Side-chain swaps in a minibinder against a CoA-binding protein

The target is a CoA-binding protein from a Gammaproteobacteria bacterium.

Target sequence: MALSVAIIGASHKAQRYAYKAQVMLMDYKHTVFPVSGNGREILGVEGYNSIKQITHPVDTVTFYLNAGLHENIKQDVLSIKPRRIIFNPGTESTKLEQFYQQHGIETLEACTLVMLRTDQFE

Starting binder: MKELFERFPKYGKELREIIERLRNAKDKKEAGKILQNFNRKMNRKLSTEDSHIMSEMLVNIYEEMHQ

The two are predicted to dock like this:
């Protein structure tokens, strides 16, 4: 089942886990919305410099951005009303998880690549 | 498998236990839940890079056991 996924902290650099996640998400036929500071196109997919610019429904937001930077955009993330948010290794924050949970959004501390490879993503 | 234990010698007991649980998993979804619970615990103890490395190695091992 295809999901719509926003990648926060997306990267065009092949060594970055966000890039690997975008490749794998696309290989699994998910729709991806890469969000980065400059909003550049990545892997042939239109990029965004703010999650608020995504005019399509977003099911899942997966984070490759540290918690300090995430705090600055948490209201923007909330405004697009995703079903769930994934905190990849190195991005975890109990405070942010509680914030989203109080608004009915599911939070997961997980590696997106592992979720995909073990059929846990859908 | 040998590389996993060489890379993370401090966690040998935990790794042996999780590998046995993965061996006995009914299917990929059960294995995935086992892995995510274990990875969540380990991510608190490991650097970001090591967290990714360990989790990827464990998935590789699971896949090899269930070829």
């Amino acid at each position: 089942m295809a999901l719509s996924v926003a990648i926060i902290g997306a990267s065009h650099k092949a060594q970055r886990y966000a890039y690997k996640a975008q490749v794998m998400l696309m290989d699994y036929k998910h729709t991806v919305f890469p969000v980065s500071g400059n909003g550049r196109e990545i892997l042939g997919v239109e990029g965004y410099n703010s999650i608020k610019q995504i005019t399509h429904p977003v099911d899942t937001v997966t984070f490759y951005l540290n918690a300090g930077l995430h705090e600055n955009i948490k209201q923007d993330v909330l405004s697009i009303k995703p079903r769930r948010i994934i905190f990849n290794p190195g991005t975890e924050s109990t405070k942010l998880e509680q914030f989203y949970q109080q608004h009915g959004i599911e939070t997961l501390e997980a590696c997106t690549l592992v979720m995909l490879r073990t059929d846990q993503f859908e | 498998m040998k590389e996993l234990f060489e890379r993370f010698p401090k966690y040998g007991k935990e790794l042996r236990e999780i590998i046995e649980r993965l061996r006995n998993a009914k299917d990929k979804k059960e294995a995935g839940k086992i892995l995510q619970n274990f990875n969540r615990k380990m991510n608190r103890k490991l650097s970001t890079e090591d967290s990714h490395i360990m989790s990827e190695m464990l998935v590789n091992i699971y896949e090899e056991m269930h070829q």

All structures and binding effects described here are computed predictions, and none is an experimental finding.

1. With serine in place of the binder's Lys28 and tryptophan in place of Ser51, the predicted interaction suffers. Lys28 lies against the target's Thr118 and forms a salt bridge with Asp119, which the short, neutral serine only grazes. Trp51 keeps the contact with target Pro89 and adds Cys111, but binder Arg40 and Asn43 lose their packing. Either swap could be responsible, and the starting design remains the running best.

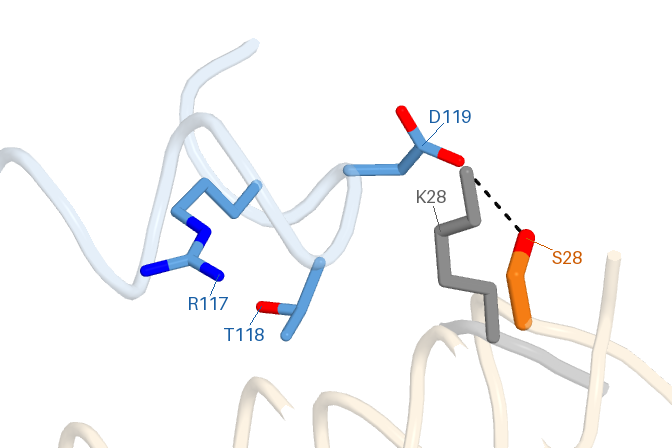
Serine in place of Lys28 near target Arg117, Thr118 and Asp119, with the old side chain gray, the new one orange and target residues blue. Dashes in these pictures mark polar contacts in a single prediction; the text goes by what most predictions agree on, which may be fewer bonds.

2. For this binder, serine in place of Arg40 is predicted to hinder binding. The arginine reaches from helix 3 to rest against Glu109 on a target strand, whereas serine hardly gets there. A long, positive side chain probably suits this acidic neighbor, so Arg40 stays.

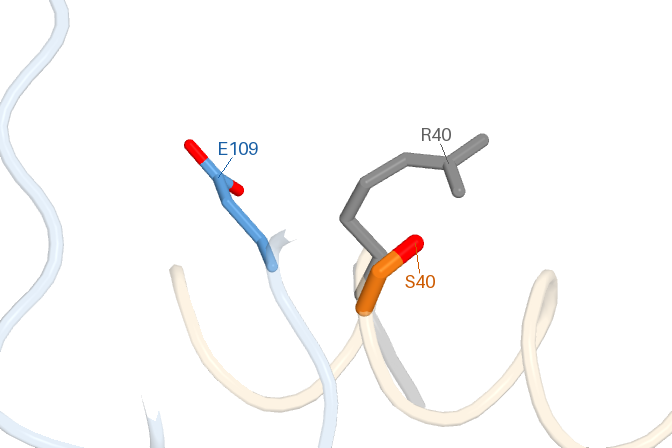
Serine in place of Arg40, beside target Glu109.

3. Tryptophan in place of both Gln36 and Val59 appears to impair binding severely in the model. Gln36 skims the target around Ala110, Met115 and Gln120, while Val59 sits against Val114 and Arg117. The variant cannot be placed reliably, so there are no new contacts to read. Crowding by one or both large rings is plausible, and neither is kept.

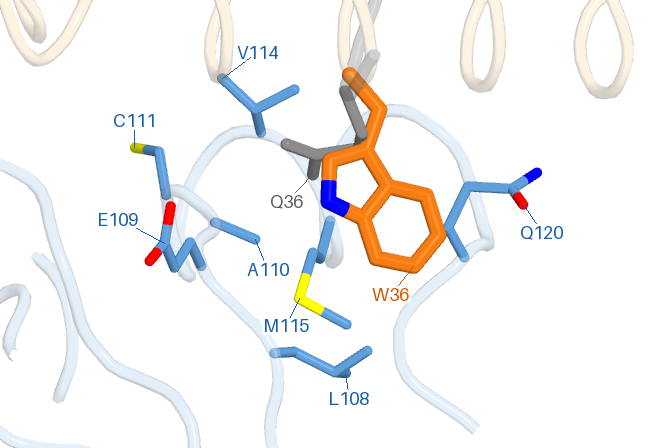
Tryptophan in place of Gln36, with target residues including Ala110, Val114, Met115 and Gln120.

4. Arginine in place of both Gly32 and Glu56 is predicted to be strongly detrimental. Gly32 lies just off the target's Thr118 and Gln120, and Glu56 is loosely near Tyr17, Leu113 and Arg117. Again no trustworthy complex emerges, and the pair is dropped. There may be no room for a side chain at 32, or the charge reversal near Arg117 may be unwelcome.

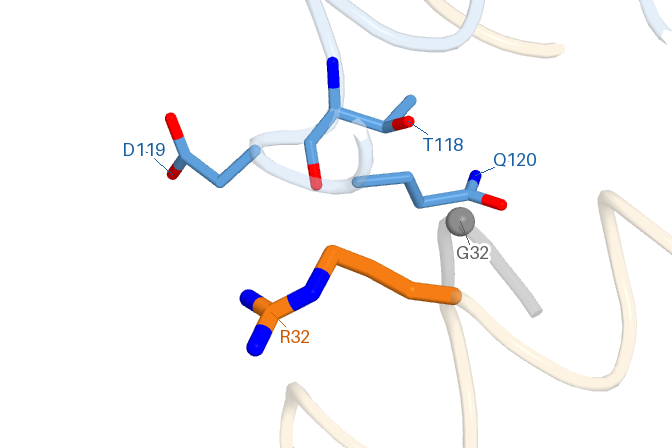
Arginine in place of Gly32, near target Thr118, Asp119 and Gln120.

5. Next come tyrosine in place of His52 and phenylalanine in place of Tyr62, and predicted affinity improves. Both sit on binder helix 4. Tyr52 keeps the histidine's contacts with target Tyr17 and Pro89 and extends to Cys111. Phe62 settles against target Thr118, where the tyrosine had no stable partner, and binder Glu56 gains a salt bridge to target Arg117. Better nonpolar packing may outweigh the few contacts lost elsewhere, though the credit cannot be divided. This becomes the running best.

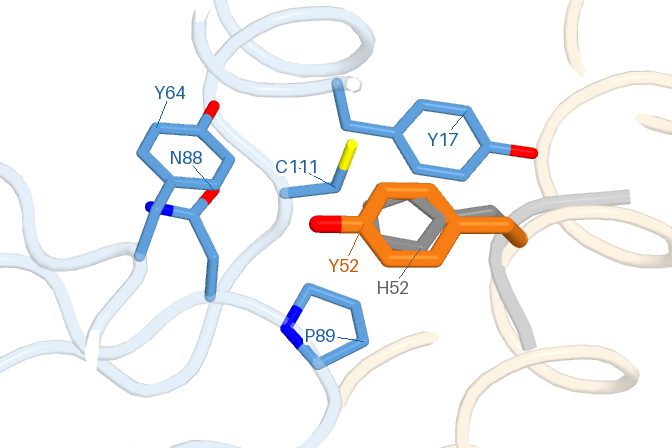
Tyrosine in place of His52, with target Tyr17, Tyr64, Asn88, Pro89 and Cys111.

6. With glutamate in place of Lys33 and valine in place of Tyr52, predicted affinity falls far below the running best. Position 33 only brushes target Gln120 with either charge. Val52 still meets target Tyr17 and Pro89 but not Cys111, and binder Ser51 and Glu56 lose their hold on Pro89 and Arg117. The smaller side chain may underfill the site, although the charge reversal could also contribute. Both swaps are discarded.

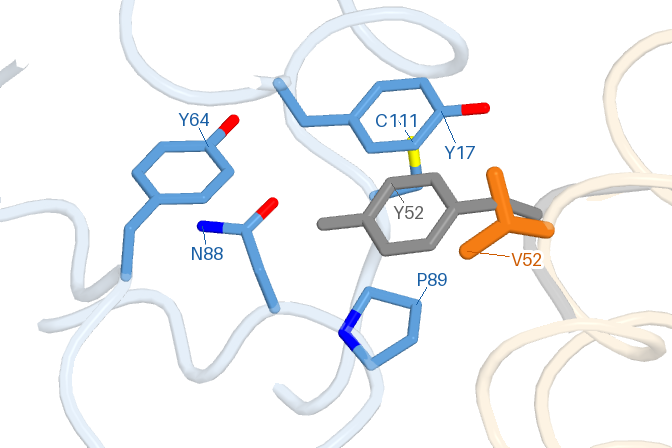
Valine in place of Tyr52, with target Tyr17, Pro89 and Cys111.

7. The modelled interaction suffers badly with tyrosine in place of Val59. The ring keeps valine's contact with target Arg117 and adds Thr118, but binder Phe62 loses Thr118, and the salt bridges from binder Lys28 to Asp119 and Glu63 to Arg117 break. I infer that this spot against the target helix needs something compact, since a ring gains contact at its neighbors' expense. Val59 stays.

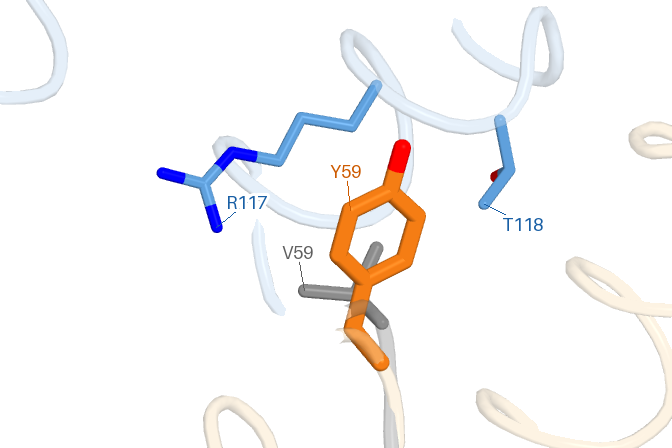
Tyrosine in place of Val59, against target Arg117 and Thr118.

8. For this binder, glutamine in place of Lys33 is predicted to be roughly binding-neutral. Both side chains make only glancing contact with target Gln120, so the positive charge seems dispensable. That does not tell us whether a negative one is tolerated. The running best is unchanged.

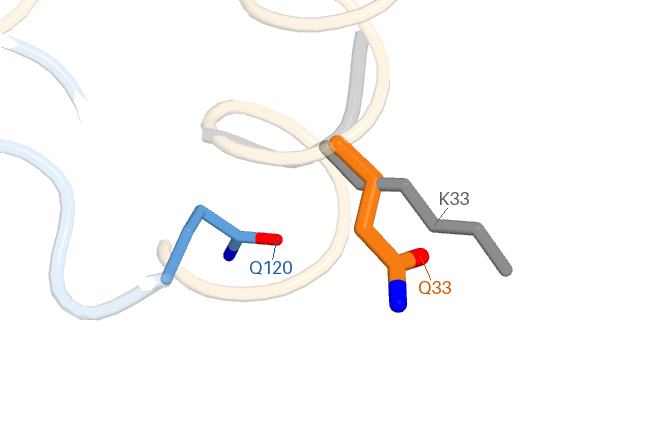
Glutamine in place of Lys33, near target Gln120.

9. Proline in place of both Leu35 and Glu63 appears to impair predicted binding greatly. Leu35 lightly touches target Val114 and Thr118, and Pro35 retains only the former. Pro63 gives up the salt bridge to target Arg117, and the one from binder Glu56 goes too. Both positions are helical, and proline lacks the backbone amide hydrogen that a helix uses, so distortion probably compounds the loss. Neither is kept.

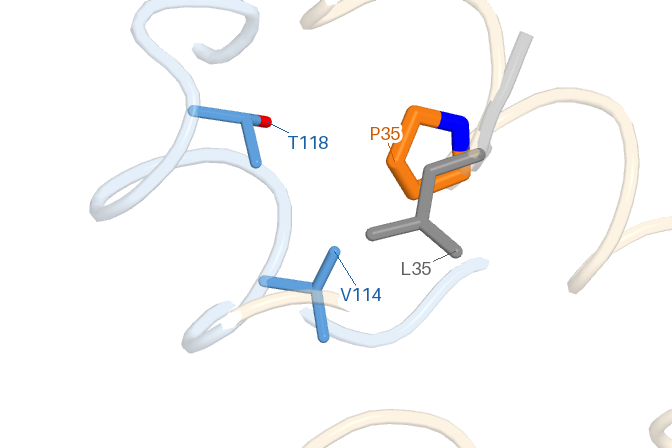
Proline in place of Leu35, near target Val114 and Thr118.

10. Phenylalanine in place of Asn43, together with tyrosine in place of Ser51, is predicted to be beneficial. Asn43 scarcely reaches the target, whereas Phe43 spreads across loop residues Asn88, Pro89 and Glu92 and strand residues Glu109 and Ala110. Tyr51 meets Pro89 as the serine did, now offering the kind of aromatic face that proline favors. Binder Arg44 and Thr48 gain packing while Arg40 loses it. Filling the space at 43 is an attractive explanation, but the swaps arrive together, and both enter the running best.

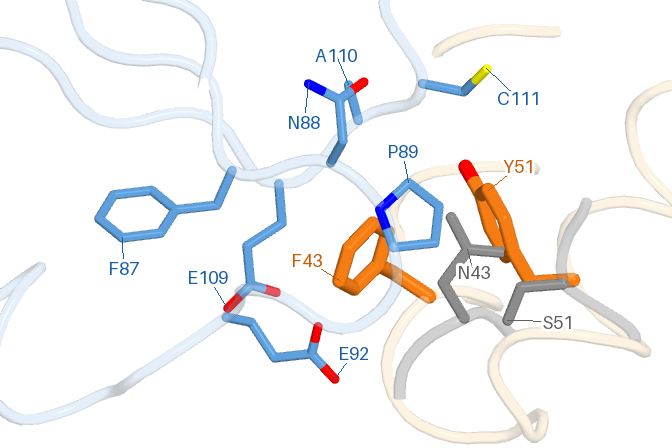
Phenylalanine in place of Asn43 and tyrosine in place of Ser51, with target residues including Asn88, Pro89, Glu92, Glu109 and Cys111.

11. With asparagine in place of Phe43 and tyrosine in place of Phe62, predicted affinity worsens. Asn43 trades the ring's broad packing for a hydrogen bond to target Glu92, and neighboring binder Arg44 loses its packing with Glu92 and its hydrogen bond to Thr94. Tyr62 still rests on target Thr118. The contacts point to 43 as the likelier cause without isolating it, and both phenylalanines stay.

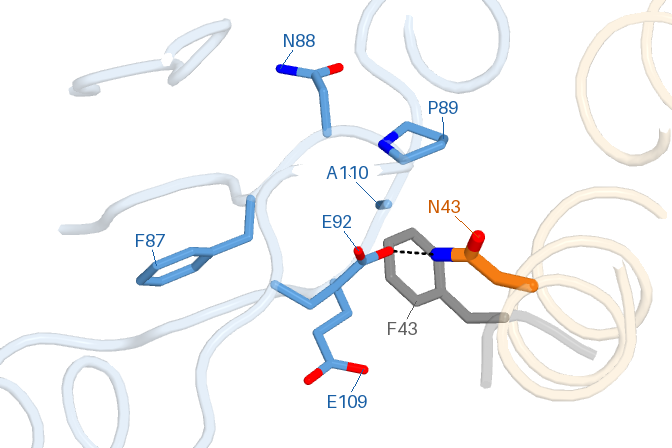
Asparagine in place of Phe43, with target Asn88, Pro89, Glu92, Glu109 and Ala110.

12. Tyrosine in place of Gln36 raises predicted affinity over the running best. The glutamine by now lies against target Gln120, and tyrosine keeps that contact while adding Met115, whose sulfur-containing side chain is a good partner for a ring. Helix 3 also engages more widely: binder Leu35 meets Thr118, Asn39 meets Val114, and Arg40 hydrogen-bonds to the backbone of Glu109. The salt bridge from binder Lys28 to Asp119 is lost, evidently an affordable price. This single swap earns the credit and is carried forward.

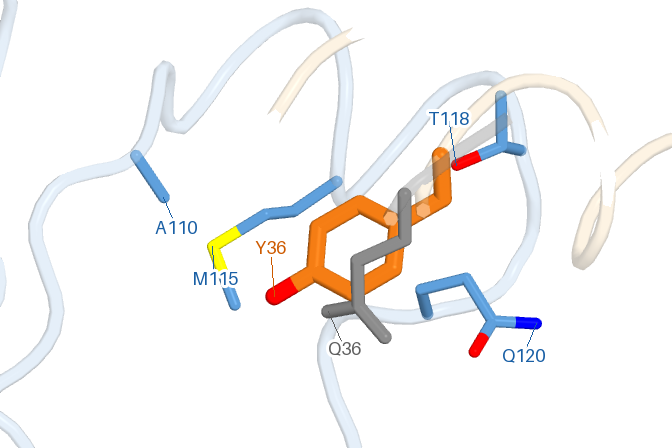
Tyrosine in place of Gln36, with target Ala110, Met115, Thr118 and Gln120.

13. The predicted interaction suffers with tyrosine in place of Asn60 and aspartate in place of Phe62. Asn60 hydrogen-bonds to target Arg117 and Phe62 covers Thr118, but neither replacement finds a lasting partner. Losing both a polar contact and a nonpolar one plausibly explains the decline, and the running best stands.

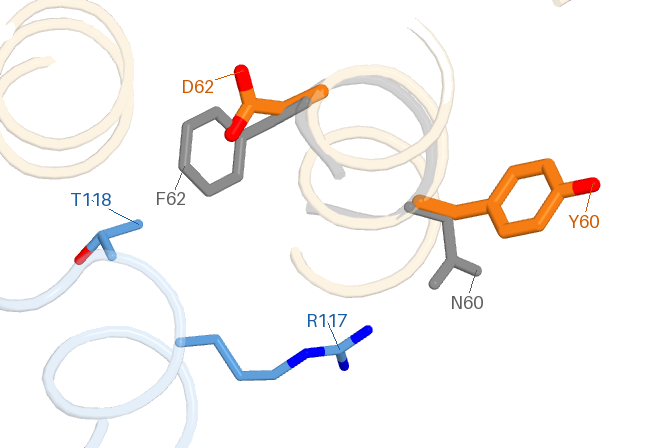
Tyrosine in place of Asn60 and aspartate in place of Phe62, near target Arg117 and Thr118.

14. For this binder, glutamine in place of Arg44 with arginine in place of Val59 is expected to hinder binding. Arg44 lies along target Glu92, hydrogen-bonds to Thr94 and forms salt bridges with Glu97 and Glu109. Glutamine manages only a hydrogen bond to Glu109. Arg59 gives up target Val114 and brings positive charge close to Arg117, which loses its hydrogen bond from binder Asn60. Both swaps look electrostatically unfavorable, and neither is kept.

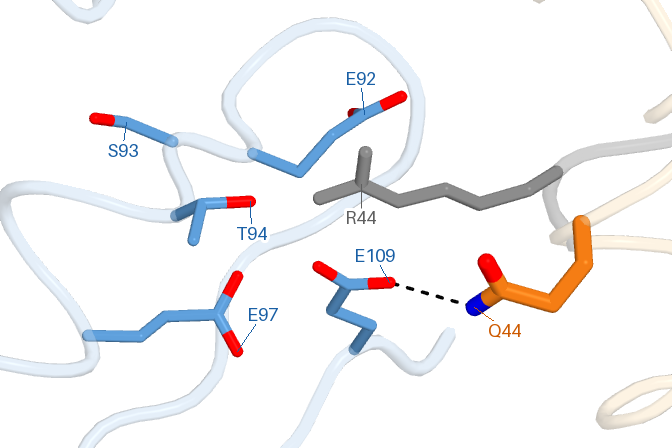
Glutamine in place of Arg44, with target Glu92, Thr94, Glu97 and Glu109.

15. Arginine in place of Glu56 appears to have little effect on modelled binding. The salt bridge to target Arg117 disappears, and the new side chain only skims Tyr17. That bridge seems to add little, perhaps because binder Asn60 and Glu63 also serve Arg117. This shifts suspicion in variant 4 toward the swap at Gly32, although the background differs. Glu56 stays.

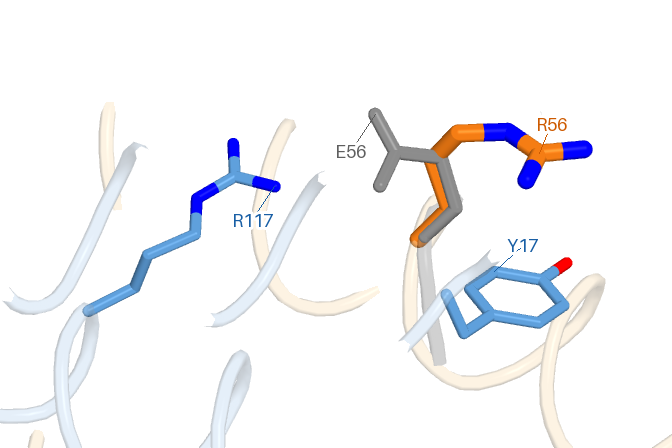
Arginine in place of Glu56, near target Tyr17 and Arg117.

16. Tyrosine in place of Phe43 with isoleucine in place of Tyr52 is predicted to be about neutral. Tyr43 preserves the ring's packing and adds hydrogen bonds to target Glu92 and the backbone of Phe87 and Asn88. Ile52 holds target Tyr17 and Pro89 but lets go of Cys111. A gain may offset a loss, or both may be minor. Either way, losing Cys111 need not cause a fall like that in variant 6. The running best is retained.

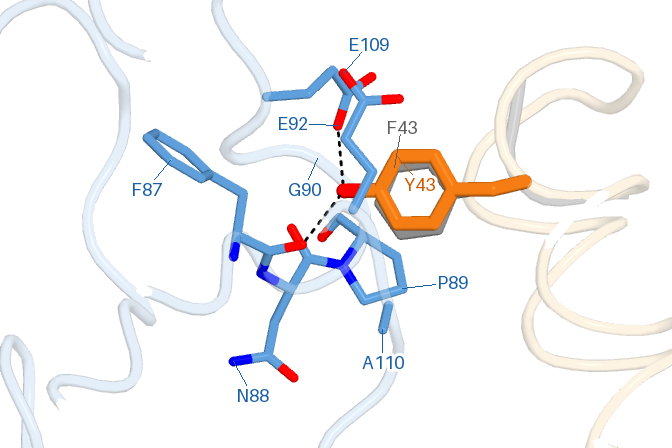
Tyrosine in place of Phe43, with target residues including Phe87, Asn88, Pro89 and Glu92.

17. With histidine in place of Tyr36 and methionine in place of Ser55, predicted affinity worsens. His36 keeps tyrosine's partners, target Met115 and Gln120, and Met55 presses against Val114, which serine hardly reached. These contacts do not explain the decline. One clue is that binder Arg40 shifts toward target Leu108, losing Ala110 and its hydrogen bond to the Glu109 backbone. The pair is dropped.

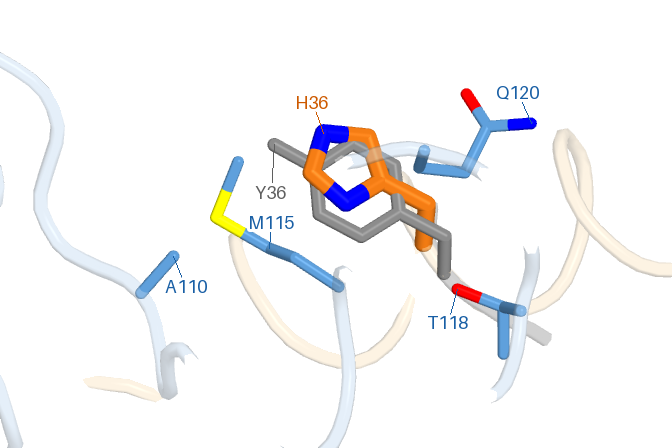
Histidine in place of Tyr36, with target Ala110, Met115, Thr118 and Gln120.

18. Arginine in place of Asn39 with glutamine in place of Glu56 leaves predicted affinity far below the running best. Position 39 abandons target Val114 for a salt bridge with Glu92 and contacts with Glu109 and Ala110, while Gln56 trades the Arg117 salt bridge for packing against Leu113. The binder shifts on the target, and its Leu35 and Tyr36 lose their packing. Since Glu56 proved replaceable, Arg39 is the likelier cause, its new contacts perhaps pulling helix 3 out of position. Neither swap is kept.

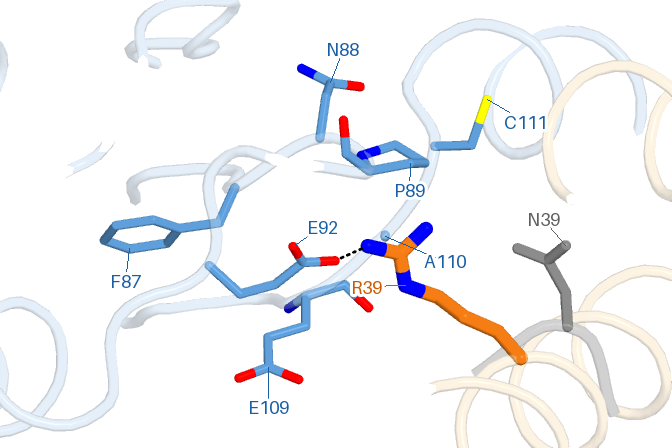
Arginine in place of Asn39, with the old binder laid onto the new pose, near target Glu92, Glu109 and Ala110.

The overall best is variant 12, which carries Tyr36, Phe43, Tyr51, Tyr52 and Phe62. It is predicted to bind far better than the starting design, and its interface is modelled with confidence.

Final binder: MKELFERFPKYGKELREIIERLRNAKDKKEAGKILYNFNRKMFRKLSTEDYYIMSEMLVNIFEEMHQ

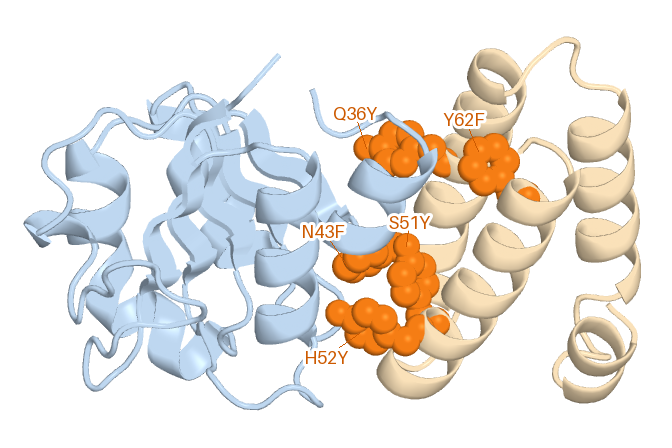
The final complex, with the target pale blue, the binder pale orange and side chains that differ from the start as orange spheres.

For this target, the predictions favor aromatic packing supported by well-placed charges. On binder helix 3, they favor tyrosine at 36 against target Met115 and Gln120, a ring at 43 across the Pro89 loop and the neighboring strand, and arginines at 40 and 44 facing the acidic patch around Glu109. On helix 4, they favor tyrosines at 51 and 52 around target Pro89 and Cys111, a compact valine at 59, phenylalanine at 62 against Thr118, and Asn60 and Glu63 as polar partners for Arg117. Tyr36, Arg40 and Val59 have single-swap support, while the other preferences rest on paired swaps and contacts. Glutamine at 33 and arginine at 56 are tolerated.

The predictions argue against bulk at 59 and, less directly, against arginine at 32 or 39, proline within the contacting helices, and stripping positive charge from 44. A new contact is favored mainly when it leaves the neighboring ones in place.